# Antibody mutations against a cyanobacterial nucleotidyl transferase domain

The starting design is an antibody Fv that sits across helices and loops of its target, a polymerase nucleotidyl transferase domain-containing protein from Cyanobacteriota.

Target: MMKNINEIRQVLSLQKQSLCENYQITEIGIFGSYARGEETEASDIDILVDYETAPTFIMLVELRDYLSQLFGLKVDIVTKNGLKPRIRDRVLSEAIYI

Starting design: VH: QITLKESGPTLVKPTQTLTLTCTFSGFSLSSDNVAVSWIRQPPGKALEWLASILYNDRKRNNPSLKSRLTVTKDTSKNQVVLTMTNMDPVDTATYYCARMLTVSKDDPDSGIWGQGTLVTVSS VL: DIQMTQSPSSLSTSVGDRVTITCRASQDISAYLAWYQQKPGKAPKLLIYAADTLHSGVASRFSGSGSGTDFTFTISSLQPEDVATYFCQQLYVKSSTFGQGTKLEIK

A model of the two together, with the target as the first chain:
Amino acid sequence: MMKNINEIRQVLSLQKQSLCENYQITEIGIFGSYARGEETEASDIDILVDYETAPTFIMLVELRDYLSQLFGLKVDIVTKNGLKPRIRDRVLSEAIYI
Amino acid sequence: QITLKESGPTLVKPTQTLTLTCTFSGFSLSSDNVAVSWIRQPPGKALEWLASILYNDRKRNNPSLKSRLTVTKDTSKNQVVLTMTNMDPVDTATYYCARMLTVSKDDPDSGIWGQGTLVTVSS
Amino acid sequence: DIQMTQSPSSLSTSVGDRVTITCRASQDISAYLAWYQQKPGKAPKLLIYAADTLHSGVASRFSGSGSGTDFTFTISSLQPEDVATYFCQQLYVKSSTFGQGTKLEIK
């Protein structure tokens, strides 16, 4: 069952404080096809995060797995500092922050 | 300066329980960017992750070893303890503790390993 | 478990040569891959993480590339001090796994 951007935003908004506390992040946003309204049933959910104190990779893996189970779709997590230079400006401009 | 050091018995008999202590300095496990992992390497073989413990008491064990592993911490002593039950000669390996990688590009303190301790399991 | 298969298992080459080592994951691991150097009797040393990012203080002759299932580690010009075993680690799932290693020697 395909979720739309508004359903994803609503779920993330309800859990934002818990996610930030449990996974050492300070920002959470949606980018990629869901943010552009171009998603298909096969599209991954692209999540952009930022932090003040850098989390471990295992914490990001846990966040990704939690969100993938929550939405029933594959979720990819990217940190702001992990954005490649060529796409950074585009991703930051299209991101829908929660 | 970050250091980690493994300590414990170097010889264990089959069926006995192994207890290893990782003592570290230069960081605290109460810092919110810190996790410590146990990894082993049988002689001439690949590294195998065993268990991790995070600053917030979250624990992860390698499911292939299931209930054999317990990891605990003592933040006041800067120590993490690994307990592994029912040792067998195939568990002979060098055991390492390590500070886990963070996602930071400029954090030289993440991803640092201890020197390791060889544990031989033999009758 | 995600199996990591390295190739070759050993390699003998000359100082100044370009060295290439590959890792293949049994499933898509995105870019969640690290490369390590291990000298005999020593702990592994992290060289590269996130598939292509040099760890702090690592020489620029080391590089990594790839995403998905196929990853490459390169030494642009082999130095005598680079004699070691090299291996990859996937960081994609909690049950992290390592490649079996590639022993690098100078002929």

HC and LC mark the antibody's heavy and light chains, each numbered sequentially. CDR-H3 forms backbone hydrogen bonds with target Pro55 and Phe57, and side chains from both chains gather around the Phe57 ring. HC Arg58 and HC Arg60 form salt bridges with target Glu62.

None of these antibodies has been made or tested; all structures and binding effects are predictions. Each design is compared with the reference, the best design so far, initially the starting one.

## 1. HC Val103 to Gly

HC Val103 in CDR-H3 touches target Tyr51, Pro55, Phe57 and Leu60, and its backbone bonds to Pro55. What happens with glycine here?

Prediction: The mutation is predicted to be strongly deleterious, and no reliable binding pose emerges. Glycine probably empties a hydrophobic niche and loosens the loop.

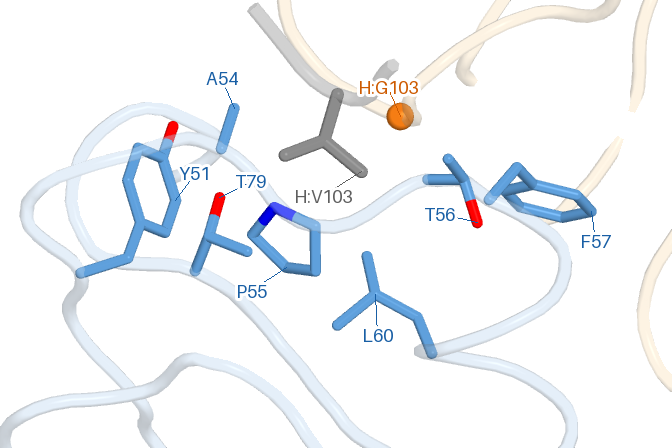
HC Val103 (gray, old) to Gly (orange, new), with target residues including Tyr51, Pro55, Phe57 and Leu60 in blue. Only one of the repeated predictions is pictured each time, with dashes for its possible hydrogen bonds; the description keeps to bonds found in a majority of the models.

## 2. LC Ala31 to Asp

LC Ala31 in CDR-L1 has no consistent contact with the target. What does aspartate do?

Prediction: It is predicted to be beneficial, and this design becomes the reference. The new carboxylate forms a salt bridge with target Lys84, the likely source of the gain.

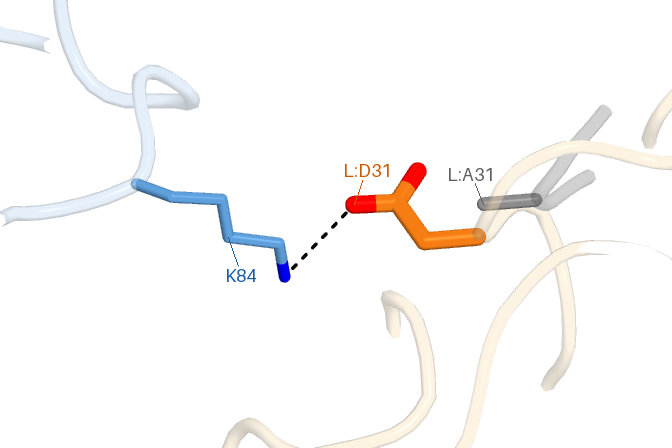
LC Ala31 to Asp beside target Lys84.

## 3. LC Asp31 to Lys

LC Asp31 pairs with target Lys84. What follows when lysine reverses its charge?

Prediction: A strongly deleterious effect is predicted, with no dependable pose. An attraction has presumably become a repulsion between two positive side chains.

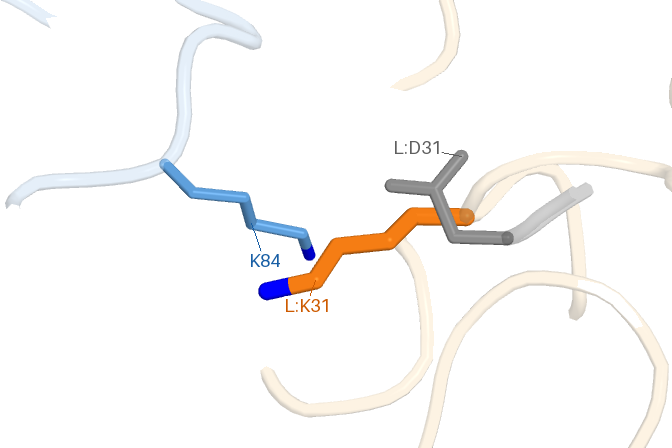
LC Asp31 to Lys, overlaid on the reference pose, with target Lys84.

## 4. LC Val93 to Ile

LC Val93 in CDR-L3 only grazes target Val61 and Arg64. Does isoleucine's extra carbon matter?

Prediction: The mutation is predicted to be neutral, so valine stays. Isoleucine's contact is just as faint, suggesting a peripheral position. Elsewhere, HC Leu54 loses contact with target Met59, and HC Tyr55 with target Gln24.

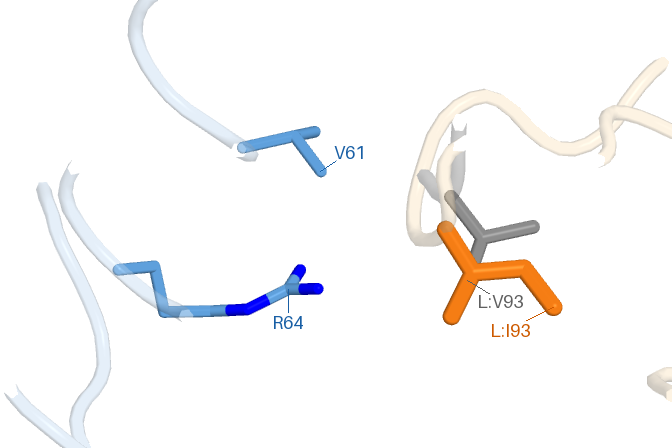
LC Val93 to Ile near target Val61 and Arg64.

## 5. HC Lys105 to Thr

HC Lys105 in CDR-H3 hydrogen-bonds to the backbone of target Asn81. How does the shorter threonine fare?

Prediction: Its predicted effect is neutral, and lysine is kept. Threonine makes no lasting contact, and LC Tyr32 loses its bond to target Ile77. Both hydrogen bonds seem dispensable, perhaps because water can replace them.

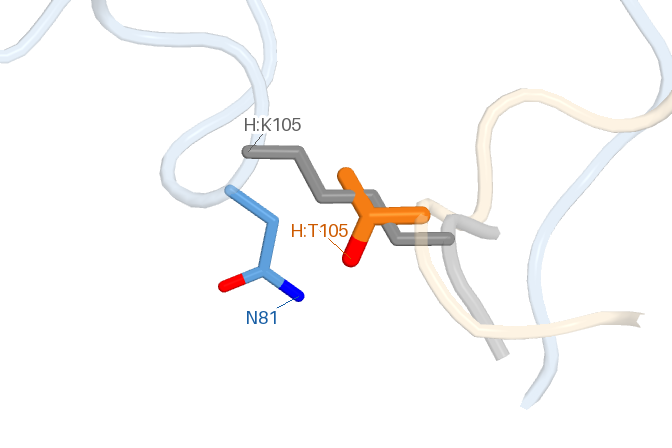
HC Lys105 to Thr beside target Asn81.

## 6. LC Tyr32 to Trp

LC Tyr32 in CDR-L1 rests against target Phe57 and hydrogen-bonds to the Ile77 backbone. What does tryptophan change?

Prediction: This mutation is predicted to be beneficial and joins the reference. Tryptophan reaches target Phe57, Leu60 and Val61. Covering more of this hydrophobic helix face probably outweighs losing the hydroxyl's bond. The HC contacts lost in design 4 disappear here too.

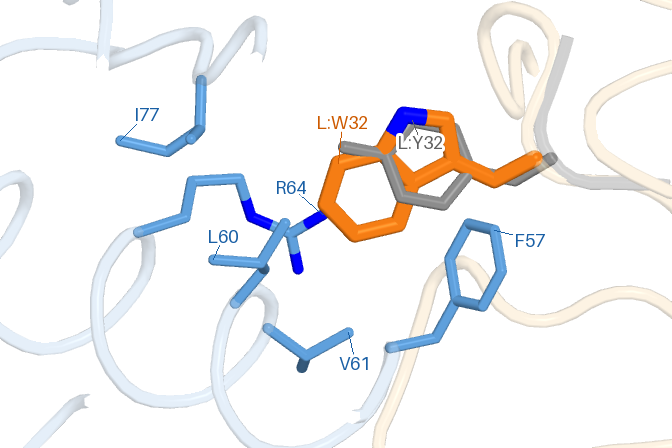
LC Tyr32 to Trp with target Phe57, Leu60, Val61 and Ile77.

## 7. HC Leu101 to Thr

HC Leu101 in CDR-H3 lies against target Phe57, and their backbones share a hydrogen bond. What if it becomes threonine?

Prediction: Threonine is predicted to be strongly deleterious. Both interactions persist and the two lost HC contacts return, so contacts alone do not explain this. A smaller, polar side chain may suit the aromatic ring poorly.

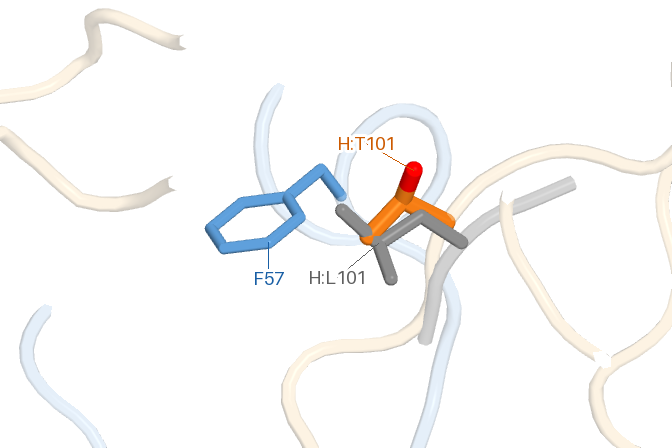
HC Leu101 to Thr beside target Phe57.

## 8. HC Leu54 to Tyr

HC Leu54 in CDR-H2 touches target Ile58. How does tyrosine compare?

Prediction: It is predicted to be neutral and is not carried forward. Tyrosine hydrogen-bonds to target Thr56 and contacts Thr56 and Met59. Further contacts form with target Gln24, Thr56 and Glu62, but HC Leu101 loses its backbone bond to Phe57. Gains and losses may cancel.

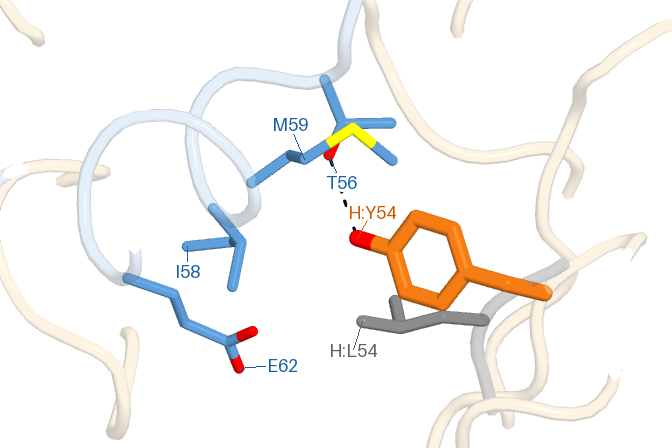
HC Leu54 to Tyr with target Thr56, Ile58 and Met59.

## 9. LC Trp32 to Met

LC Trp32 spans target Phe57, Leu60 and Val61. What happens with flexible methionine?

Prediction: The change is predicted to be deleterious. Methionine retains only the Phe57 contact, although LC Lys94 now touches target Glu62. A slender chain probably cannot cover the patch as a broad ring does.

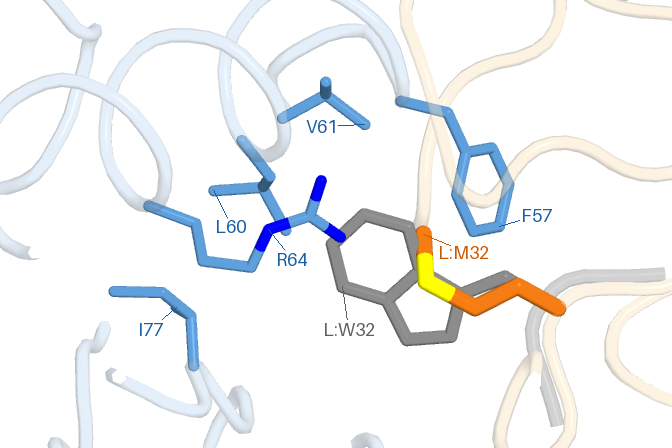
LC Trp32 to Met with target Phe57, Leu60 and Val61.

## 10. HC Ser104 to Asn

HC Ser104 in CDR-H3 brushes target Tyr51 and Ala54. Does asparagine make a difference?

Prediction: A neutral effect is predicted, and serine remains. Asparagine settles against Ala54, but this contact probably buries too little surface to matter.

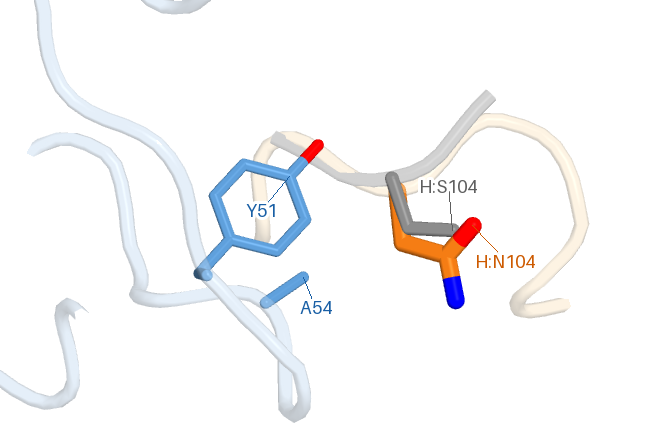
HC Ser104 to Asn near target Tyr51 and Ala54.

## 11. HC Asp32 to Pro

In the reference, HC Asp32 in CDR-H1 makes only glancing contact with target Gln24 and Met59. What does proline do?

Prediction: The mutation is predicted to be neutral, leaving the reference unchanged. Proline leans on Gln24, and aspartate's charge appears to contribute little here.

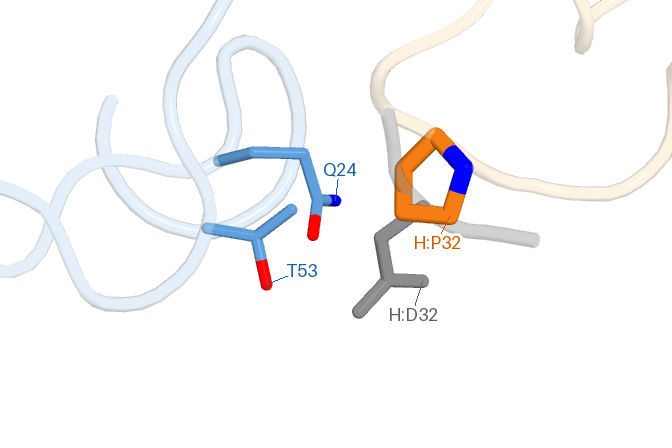
HC Asp32 to Pro near target Gln24 and Thr53.

## 12. HC Leu101 to Ile

HC Leu101 meets target Phe57 through both packing and a backbone bond. How does its isomer isoleucine fare?

Prediction: Isoleucine is predicted to be beneficial, giving a new reference. Both interactions remain, while HC Leu54 gains contact with target Met59 and HC Arg58 with target Tyr23. Branching near the backbone may steady the loop, but threonine branches there too, so hydrophobic bulk also seems necessary.

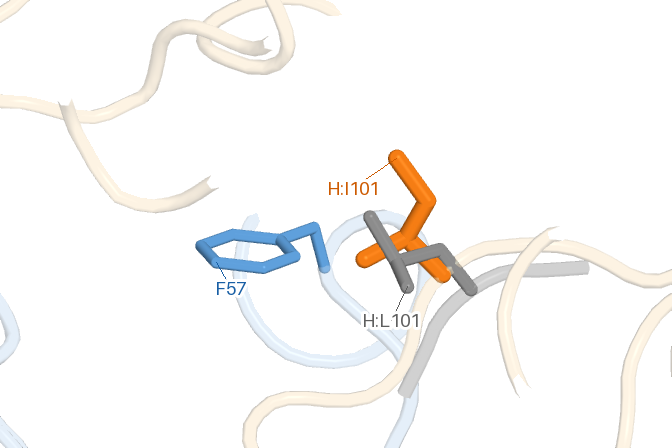
HC Leu101 to Ile beside target Phe57.

## 13. HC Val103 to Trp

HC Val103 sits among target Tyr51, Pro55 and Phe57, with a backbone bond to Pro55. What happens with tryptophan?

Prediction: It is predicted to be strongly deleterious. Tryptophan keeps the Pro55 bond, adds one to Tyr51 and touches Phe57 and Leu60. Despite gains elsewhere, HC Ile101 no longer packs against target Phe57, and HC Arg58 and HC Lys105 lose contacts with target Tyr23 and Asn81, respectively. The bulky ring probably displaces its neighbors.

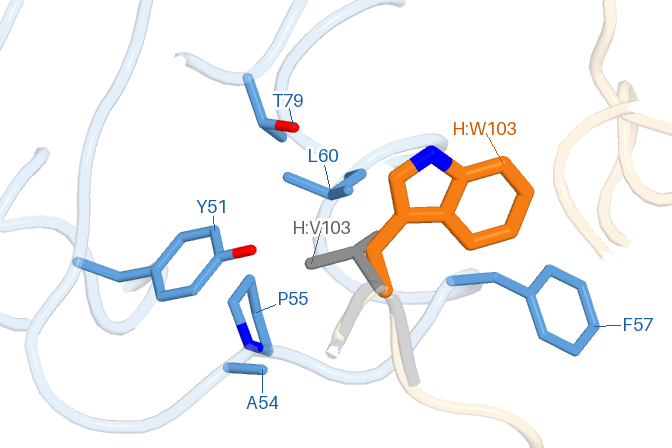
HC Val103 to Trp with target Tyr51, Pro55, Phe57 and Leu60.

## 14. HC Ile101 to Ser

HC Ile101 presses against target Phe57 and bonds to its backbone. What does serine do here?

Prediction: The predicted effect is strongly deleterious, and the pose becomes uncertain. As with threonine, a small polar side chain seems a poor partner for Phe57.

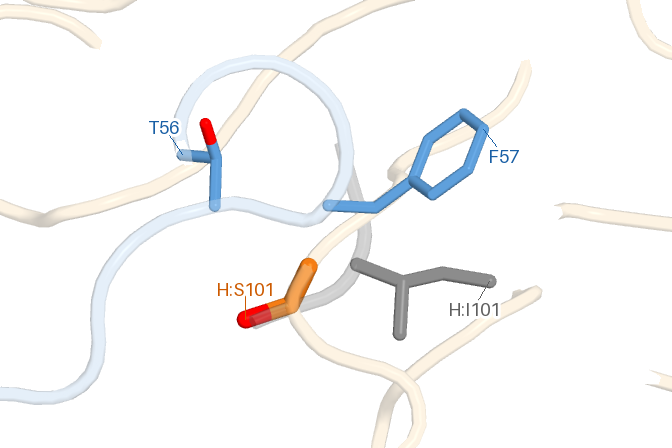
HC Ile101 to Ser with target Thr56 and Phe57.

## 15. HC Thr102 to Ala

HC Thr102 in CDR-H3 lies along target Pro55 and Thr56. How does alanine compare?

Prediction: Alanine is predicted to be strongly deleterious. It only skims target Ala54 through Phe57, and HC Lys105 loses its Asn81 bond, though HC Met100 gains contact with Thr56. Threonine probably supports the loop between its two backbone anchors.

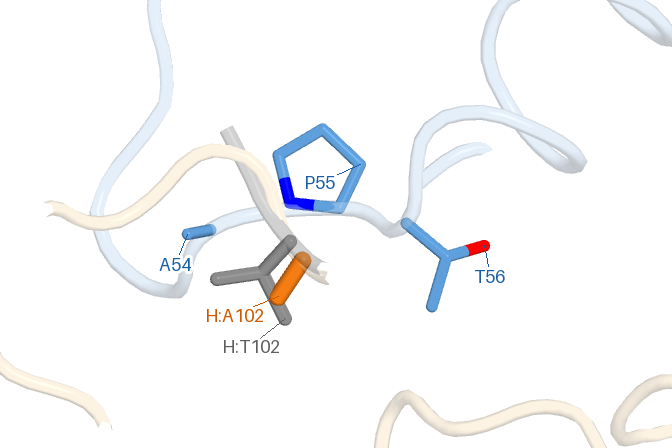
HC Thr102 to Ala with target Ala54, Pro55 and Thr56.

## The resulting design

Design 12 is the best overall. It carries LC Ala31 to Asp, LC Tyr32 to Trp and HC Leu101 to Ile, together predicted to be strongly beneficial relative to the start.

Final design: VH: QITLKESGPTLVKPTQTLTLTCTFSGFSLSSDNVAVSWIRQPPGKALEWLASILYNDRKRNNPSLKSRLTVTKDTSKNQVVLTMTNMDPVDTATYYCARMITVSKDDPDSGIWGQGTLVTVSS VL: DIQMTQSPSSLSTSVGDRVTITCRASQDISDWLAWYQQKPGKAPKLLIYAADTLHSGVASRFSGSGSGTDFTFTISSLQPEDVATYFCQQLYVKSSTFGQGTKLEIK

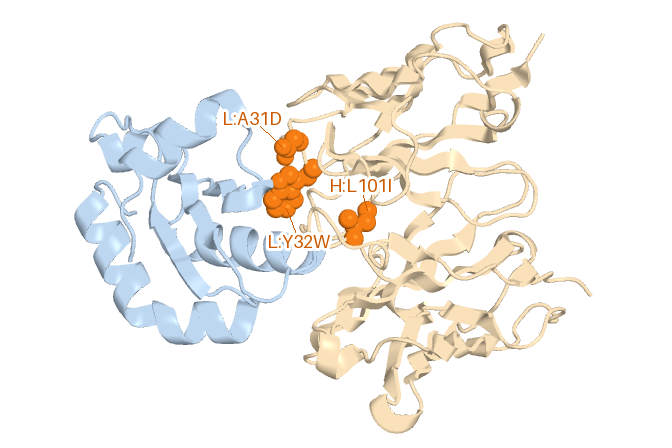
The final complex, with the target pale blue, the antibody pale orange and the mutated side chains as orange spheres.

## What this target wants

The predictions favor a close hydrophobic fit around target Phe57, anchored by CDR-H3 backbone bonds to Pro55 and Phe57. That loop does best with hydrophobic, branched isoleucine at HC 101, threonine at HC 102 and compact valine at HC 103. A broad aromatic ring at LC 32 covers target Phe57, Leu60 and Val61, and a negative charge at LC 31 complements target Lys84. The HC Arg58 and HC Arg60 salt bridges to target Glu62 persist, though no mutation probes them.

The predictions argue against small polar residues at HC 101, trimming HC 102, either extreme of size at HC 103, methionine in place of tryptophan at LC 32 and a positive charge at LC 31. The mutations tried at HC 32, 54, 104 and 105 and at LC 93 change little, even where they add contacts.